# Minibinder mutations against a STAS domain-containing protein

The target is a STAS domain-containing protein from Planctomycetota.

Target sequence: MPADYPPEIVKEGQVTVVALGPEYENLDEPRLDALTEVLLQVAETASPPVVVLDLSHTLFFGSAFIEVIFRMWNRLNHRDGGRFCICGLSEYCTEVLQVTHLDKLWETYANRDEAIKALNS

Starting binder sequence: NEEISIEELEKIVEEFFENGEDFEEVLELLRKFLEKEKDTEEIQKIFRMVLNIQFNYYERKGEFSEFYEKFERLFEVFEDALERNRR

Computed backbone of the complex, before any changes:
């Protein structure tokens, strides 16, 4: 069975946007397995391999979801022309990436429109 | 020149992680390699390459918390190199 609350997946030009719905306001362990499968499949199959992870409805995540982001990034990095960024981070999640220095590894944008413009350039 | 190529560095780093060798030796190798590298884009490329190798190793072992701890150590080495080039 697919995830109970599948992410929205849309293509805008060359960019694939994967957006988590409001059901993922707090990314807890019980929901991550099914979501992870979908997110990794997007990272493995998006064509071109240019992906935005839209977290505009997510307020909190922890190390388990950070690992999922690393797995997405790693899959995309192994593909020719692979690009990855995140948008819509809450203040809390922005701080998490800053104190862990992951904001230096992953480009982040305020919203989907800005991320799409950056990745289409 | 007689310098190690990026491809040779990649193989050496892969061998360090595969053989379970001391992580401090990986850091020292990287520091020495990066002393000569002035191109910011190349330093970032090497950083991503090393992180991919490290992550693949820990993903196979399922020890993400250990990967994350070592990520901070790698970040320091590469940030020092990037800061040096900004002068």
């Amino acid at each position: 069975m697919p995830a109970d609350y599948p992410p929205e997946i849309v293509k805008e030009g060359q960019v694939t946007v994967v957006a988590l719905g409001p059901e993922y306001e707090n990314l807890d362990e019980p929901r991550l397995d099914a979501l992870t499968e979908v997110l990794l499949q997007v990272a493995e199959t998006a064509s071109p391999p240019v992906v935005v992870l839209d977290l505009s409805h997510t307020l909190f995540f922890g190390s388990a979801f950070i690992e999922v982001i690393f797995r997405m990034w790693n899959r995309l990095n192994h593909r020719d022309g692979g690009r990855f960024c995140i948008c819509g981070l809450s203040e809390y999640c922005t701080e998490v990436l800053q104190v862990t220095h992951l904001d230096k590894l992953w480009e982040t944008y305020a919203n989907r429109d800005e991320a799409i413009k950056a990745l289409n350039s | 020149n007689e310098e190690i190529s990026i491809e040779e560095l990649e193989k050496i780093v892969e061998e360090f992680f595969e053989n379970g060798e001391d992580f401090e030796e990986v850091l020292e190798l990287l520091r020495k390699f990066l002393e000569k590298e002035k191109d910011t884009e190349e330093i970032q490329k090497i950083f991503r390459m090393v992180l991919n190798i490290q992550f693949n190793y820990y993903e196979r072992k399922g020890e993400f918390s250990e990967f994350y701890e070592k990520f901070e150590r790698l970040f320091e080495v590469f940030e020092d190199a990037l800061e040096r080039n900004r002068r």

All structures and effects described here are predictions, and none rests on a measurement.

## Round 1: Asn52 to Ser

Judged against the starting sequence, the Asn52 to Ser variant has a firmer predicted hold on the target. In binder helix 3, Asn52 lies against target Trp73 and His78 and hydrogen-bonds to Asn74 and Asn77. Serine bonds to Asn74 and His78, suggesting that a smaller polar group fits more easily. This variant becomes the parent sequence.

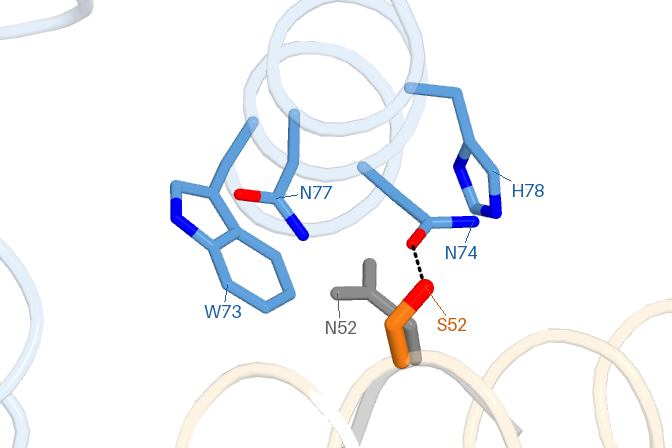
Binder Asn52 (gray) to Ser (orange), with target Trp73, Asn74, Asn77 and His78 in blue. Each close-up shows one of several predicted models, with close polar atoms joined by dashes; only those that persist from model to model count as bonds in the text.

## Round 2: Leu51 to Ile

Leu51 to Ile, in helix 3, is predicted to give a better binder. Both side chains touch target Trp73 and Leu105, so the contacts alone do not explain the gain. Isoleucine's branching may suit this hydrophobic patch better. The mutation is kept.

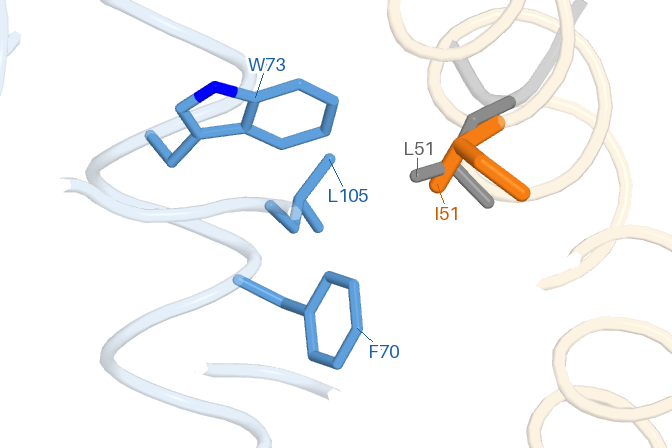
Binder Leu51 to Ile, with target Phe70, Trp73 and Leu105.

## Round 3: Phe64 to Asn

Phe64 to Asn amounts to a large downgrade in predicted binding. The helix 4 phenylalanine rests on target Glu67 and Phe70, whereas the variant cannot be placed reliably on the target. A small amide probably cannot replace the ring's nonpolar surface. Phe64 stays.

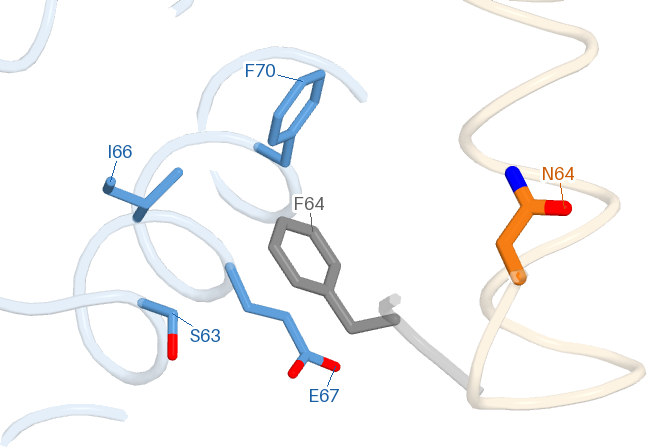
Binder Phe64 to Asn, overlaid on the parent's pose, with target Ser63, Ile66, Glu67 and Phe70.

## Round 4: Asn56 to Asp

With Asn56 to Asp in place, modelled binding is stronger than for the parent sequence. This helix 3 position keeps its hydrogen bonds to target Asn74 and His78 and adds packing against His78, while binder Phe71 gains contact with target Phe70. A carboxylate may be the better hydrogen-bond acceptor here. Asp56 is carried forward.

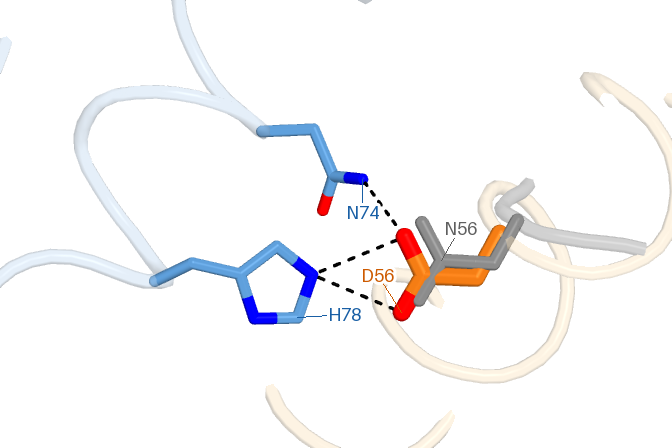
Binder Asn56 to Asp, with target Asn74 and His78.

## Round 5: Phe71 to Trp

Relative to the parent sequence, Phe71 to Trp is computed to bind more weakly. In helix 4, phenylalanine contacts target Phe70, His101 and Leu102. Tryptophan touches Leu102 and Leu105 and hydrogen-bonds to the Thr100 backbone. Its bulk may unsettle helix 3, since binder Phe47 and Ile51 lose target Leu105, and binder Asp56 stops packing against target His78. Phe71 is retained.

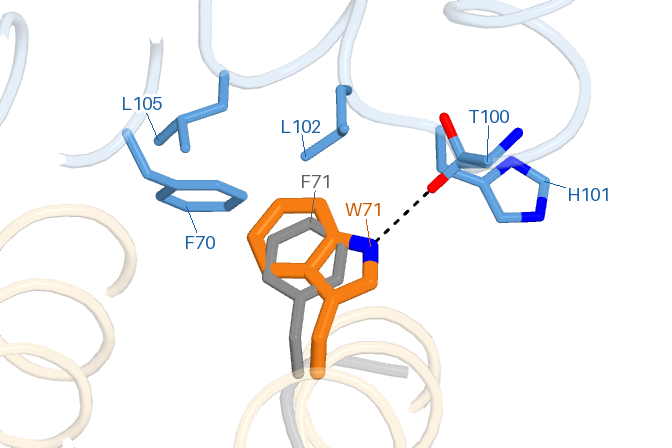
Binder Phe71 to Trp, with target Phe70, Thr100, His101, Leu102 and Leu105.

## Round 6: Phe55 to Tyr

Compared with the parent sequence, the Phe55 to Tyr variant has a far looser predicted hold. Either helix 3 ring meets target Phe70, Arg71 and Asn74, but the added hydroxyl seems to disturb its neighbours. Binder Glu59 loses its salt bridge to target Arg71, and binder Arg48 and Asp56 lose packing against target Trp73 and His78, respectively. The mutation is dropped.

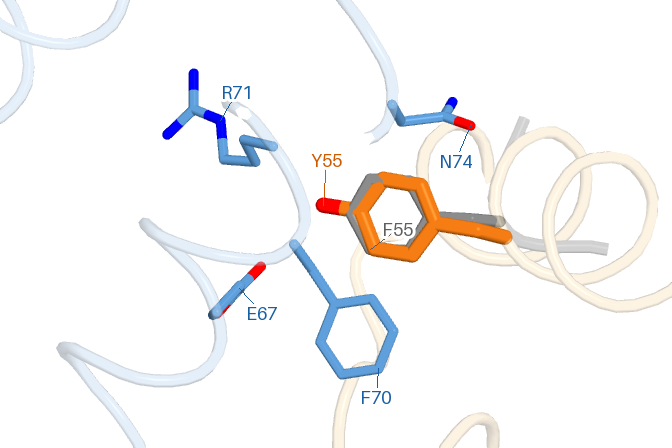
Binder Phe55 to Tyr, with target Glu67, Phe70, Arg71 and Asn74.

## Round 7: Arg48 to Met

Arg48 to Met, in helix 3, is expected to give a worse binder. Both residues lie against target Trp73. Binder Gln44 gains a hydrogen bond to the target Lys104 backbone, while binder Phe71 loses target Phe70. Arginine may offer the indole ring a cation–π interaction that methionine cannot. Arg48 stays.

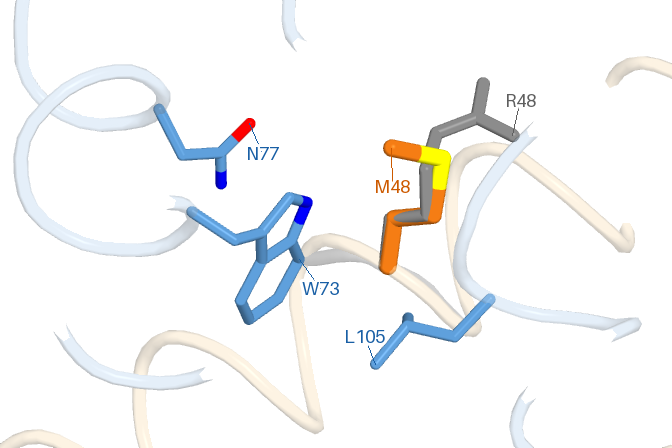
Binder Arg48 to Met, with target Trp73, Asn77 and Leu105.

## Round 8: Phe67 to Gln

Phe67 to Gln represents a severe downgrade in modelled binding. Phe67, in helix 4, sits against target Phe70, and with glutamine no dependable bound arrangement emerges. Covering that target ring probably calls for a nonpolar partner. The parent sequence stands.

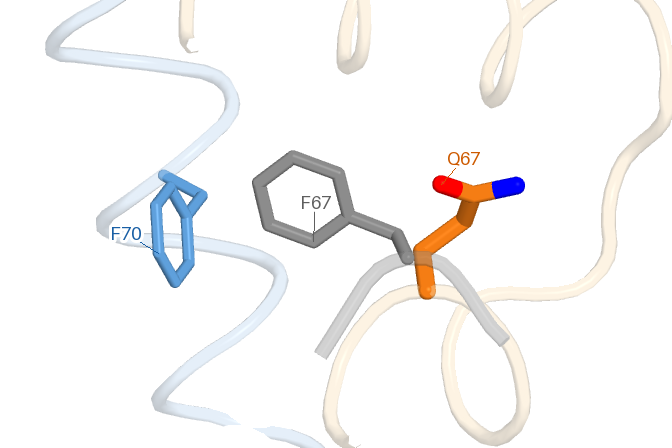
Binder Phe67 to Gln, with target Phe70.

## Round 9: Phe64 to Tyr

With Phe64 to Tyr in place, predicted binding is weaker than for the parent sequence. Phenylalanine reaches target Ile66, Glu67 and Phe70, but tyrosine keeps only Glu67. Binder Tyr68 shifts from target Thr100 to Ile66 and Phe70, and binder Phe71 loses Phe70. As in round 3, added polarity appears unsuited to this position, and Phe64 remains.

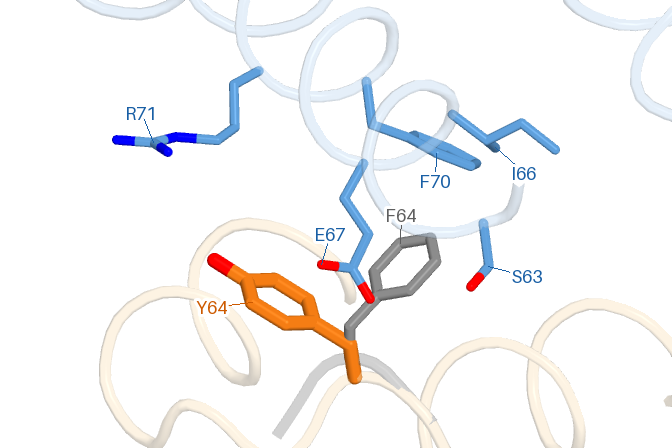
Binder Phe64 to Tyr, with target Ser63, Ile66, Glu67, Phe70 and Arg71.

## Round 10: Glu59 to Gln

Against the parent sequence, Glu59 to Gln comes out weaker in computed binding. The helix 3 glutamate forms salt bridges with target Arg71 and Arg75, whereas glutamine only grazes Arg71 and Asn74. The two side chains are similar in size, so the lost charge is the likely cause. Glu59 is kept.

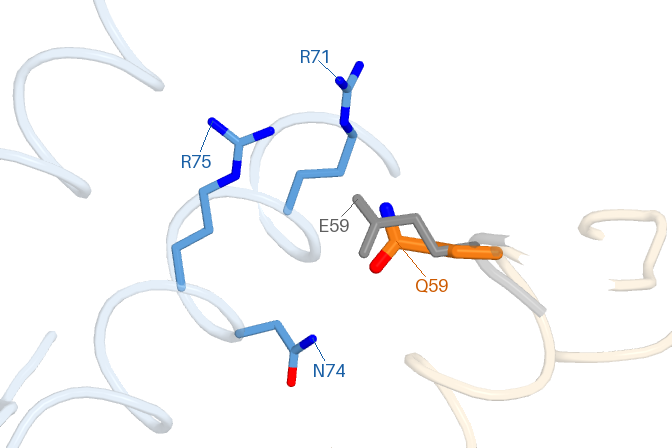
Binder Glu59 to Gln, with target Arg71, Asn74 and Arg75.

## Round 11: Ser52 to Asn

Judged against the parent sequence, the Ser52 to Asn reversion has a much looser predicted grip. Both residues touch target Trp73 and hydrogen-bond to Asn74 and Asn77. Asparagine also presses against Asn77, while binder Phe71 loses target Phe70. Together with round 1, this suggests that the larger residue crowds the site. Ser52 stays.

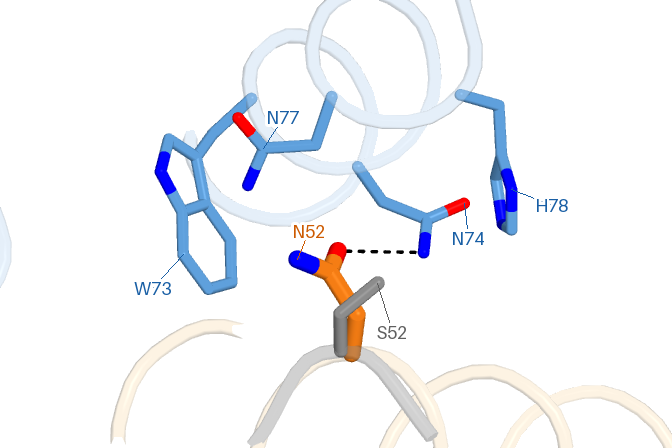
Binder Ser52 to Asn, with target Trp73, Asn74, Asn77 and His78.

## Round 12: Arg48 to Phe

Arg48 to Phe is predicted to make a poorer binder. The ring keeps arginine's contact with target Trp73 and adds Leu105, but binder Ile51 loses that leucine and binder Phe71 loses target His101. Methionine also falls short here, supporting the inference that arginine's charged group matters. The mutation is discarded.

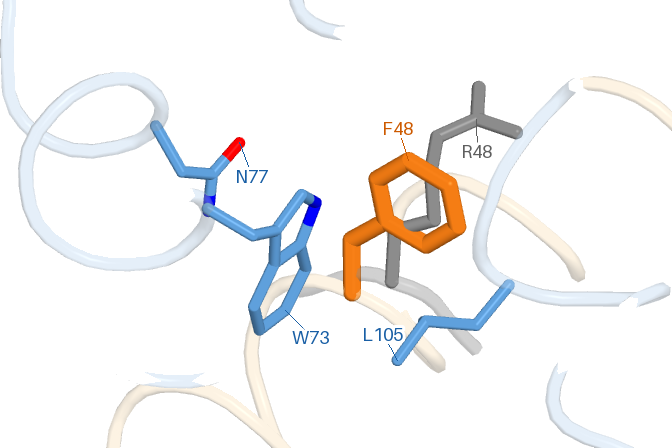
Binder Arg48 to Phe, with target Trp73, Asn77 and Leu105.

## Round 13: Tyr68 to Lys

Tyr68 to Lys can be regarded as neutral for predicted binding. The helix 4 tyrosine touches target Thr100 and hydrogen-bonds to its backbone, while lysine bonds to target Ser63. Binder Phe47 and Arg48 lose target Leu105 and Trp73, respectively. The new bond may offset these losses. The parent sequence is unchanged.

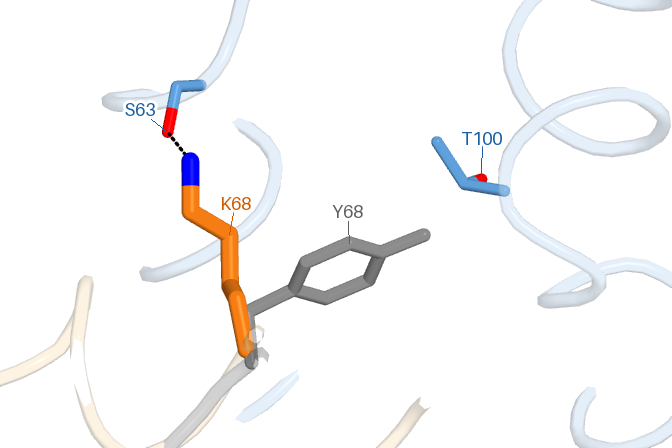
Binder Tyr68 to Lys, with target Ser63 and Thr100.

## Round 14: Tyr68 to Met and Phe75 to Ala

With Tyr68 to Met and Phe75 to Ala together in helix 4, modelled binding is stronger than for the parent sequence. Position 68 trades target Thr100 for Phe70, and position 75 keeps target His101 but gives up Lys104. Binder Phe47, Phe71 and Glu72 gain target Lys104, Leu105 and His101, respectively. Removing the bulky rings may let the helix settle better, although neither mutation can be credited alone. Both are carried forward.

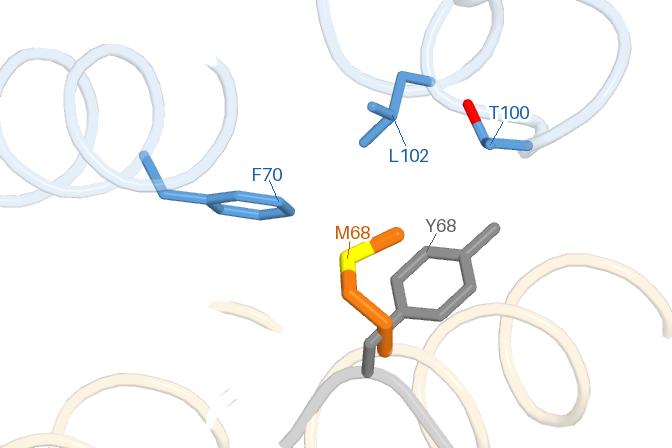
Binder Tyr68 to Met, with target Phe70, Thr100 and Leu102.

## Round 15: Lys61 to Arg

Lys61 to Arg is equivalent to the parent sequence in predicted binding. Neither residue makes lasting contact with the target from this helix 3 position, which probably explains the result. Lys61 stays.

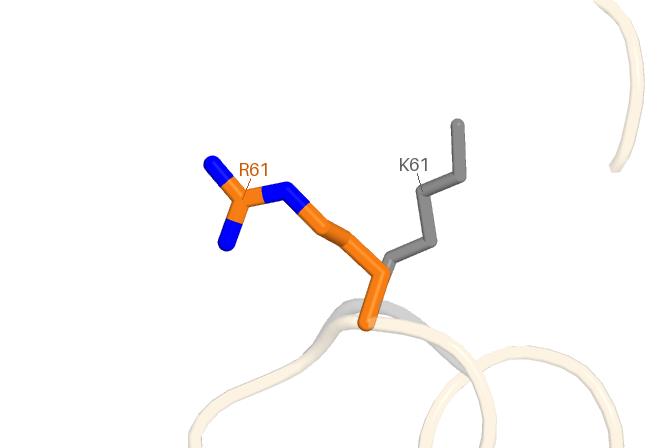
Binder Lys61 to Arg, with no target residue near enough to draw.

## Round 16: Glu72 to Lys

Beside the parent sequence, the Glu72 to Lys variant's computed hold is neither firmer nor looser. Both helix 4 side chains lie against target Thr100 and His101, suggesting that this contact depends little on charge. Glu72 is retained.

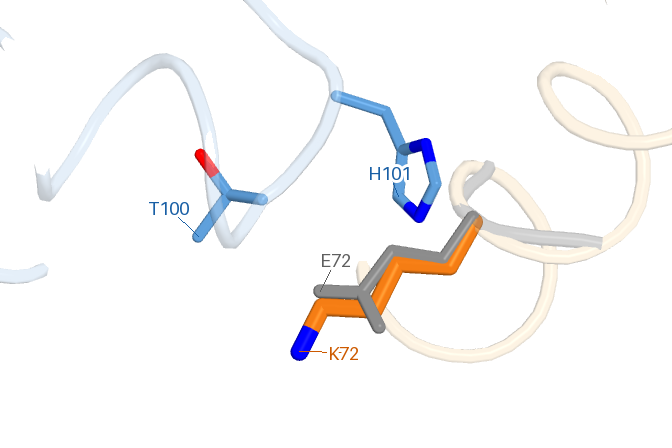
Binder Glu72 to Lys, with target Thr100 and His101.

## Round 17: Lys61 to Arg and Glu72 to Lys

Combining Lys61 to Arg with Glu72 to Lys is predicted to be a neutral change. Position 61 still has no stable target partner, and position 72 keeps target His101 while losing Thr100. The result matches those of the single mutations, and neither is adopted.

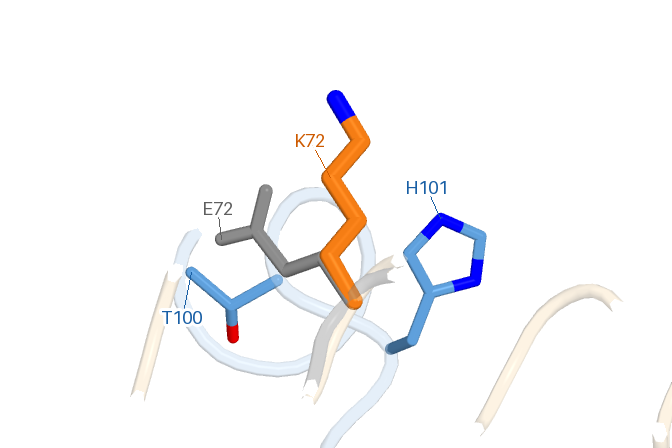
Binder Glu72 to Lys in the double variant, with target Thr100 and His101.

## The final design and what the target favors

The best design comes from round 14 and carries Leu51 to Ile, Asn52 to Ser, Asn56 to Asp, Tyr68 to Met and Phe75 to Ala. It is predicted to bind far better than the starting sequence, with a confidently modelled interface.

Final binder sequence: NEEISIEELEKIVEEFFENGEDFEEVLELLRKFLEKEKDTEEIQKIFRMVISIQFDYYERKGEFSEFMEKFERLAEVFEDALERNRR

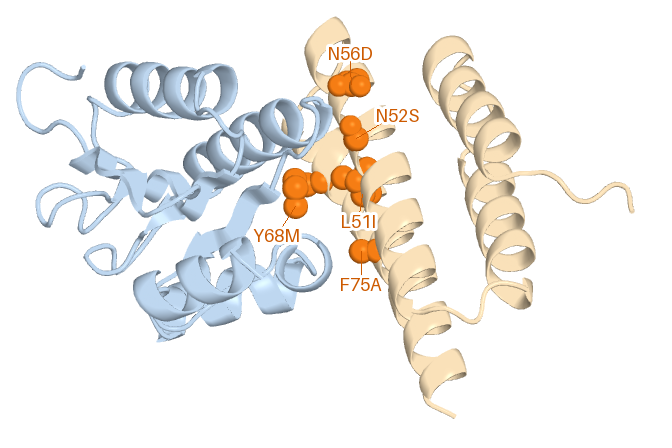
The final complex, with the target pale blue, the binder pale orange and side chains that differ from the start as orange spheres.

The predictions favor a hydrophobic cluster from binder helices 3 and 4 around target Phe70, with phenylalanine at positions 55, 64, 67 and 71. Binder Met68 joins this cluster and is favored in combination with Ala75. Beside target Trp73, the preferred binder residues are a branched, nonpolar Ile51 and a cationic Arg48.

Along the polar part of the site, the predictions favor a small Ser52 facing target Asn74 and Asn77, an acidic Asp56 facing target Asn74 and His78, and an acidic Glu59 bridging target Arg71 and Arg75. Binder positions 61 and 72 tolerate the substitutions tried.

They disfavor amides at binder positions 64 and 67, ring hydroxyls at 55 and 64, extra bulk at 52 and 71, and loss of charge at 48 and 59.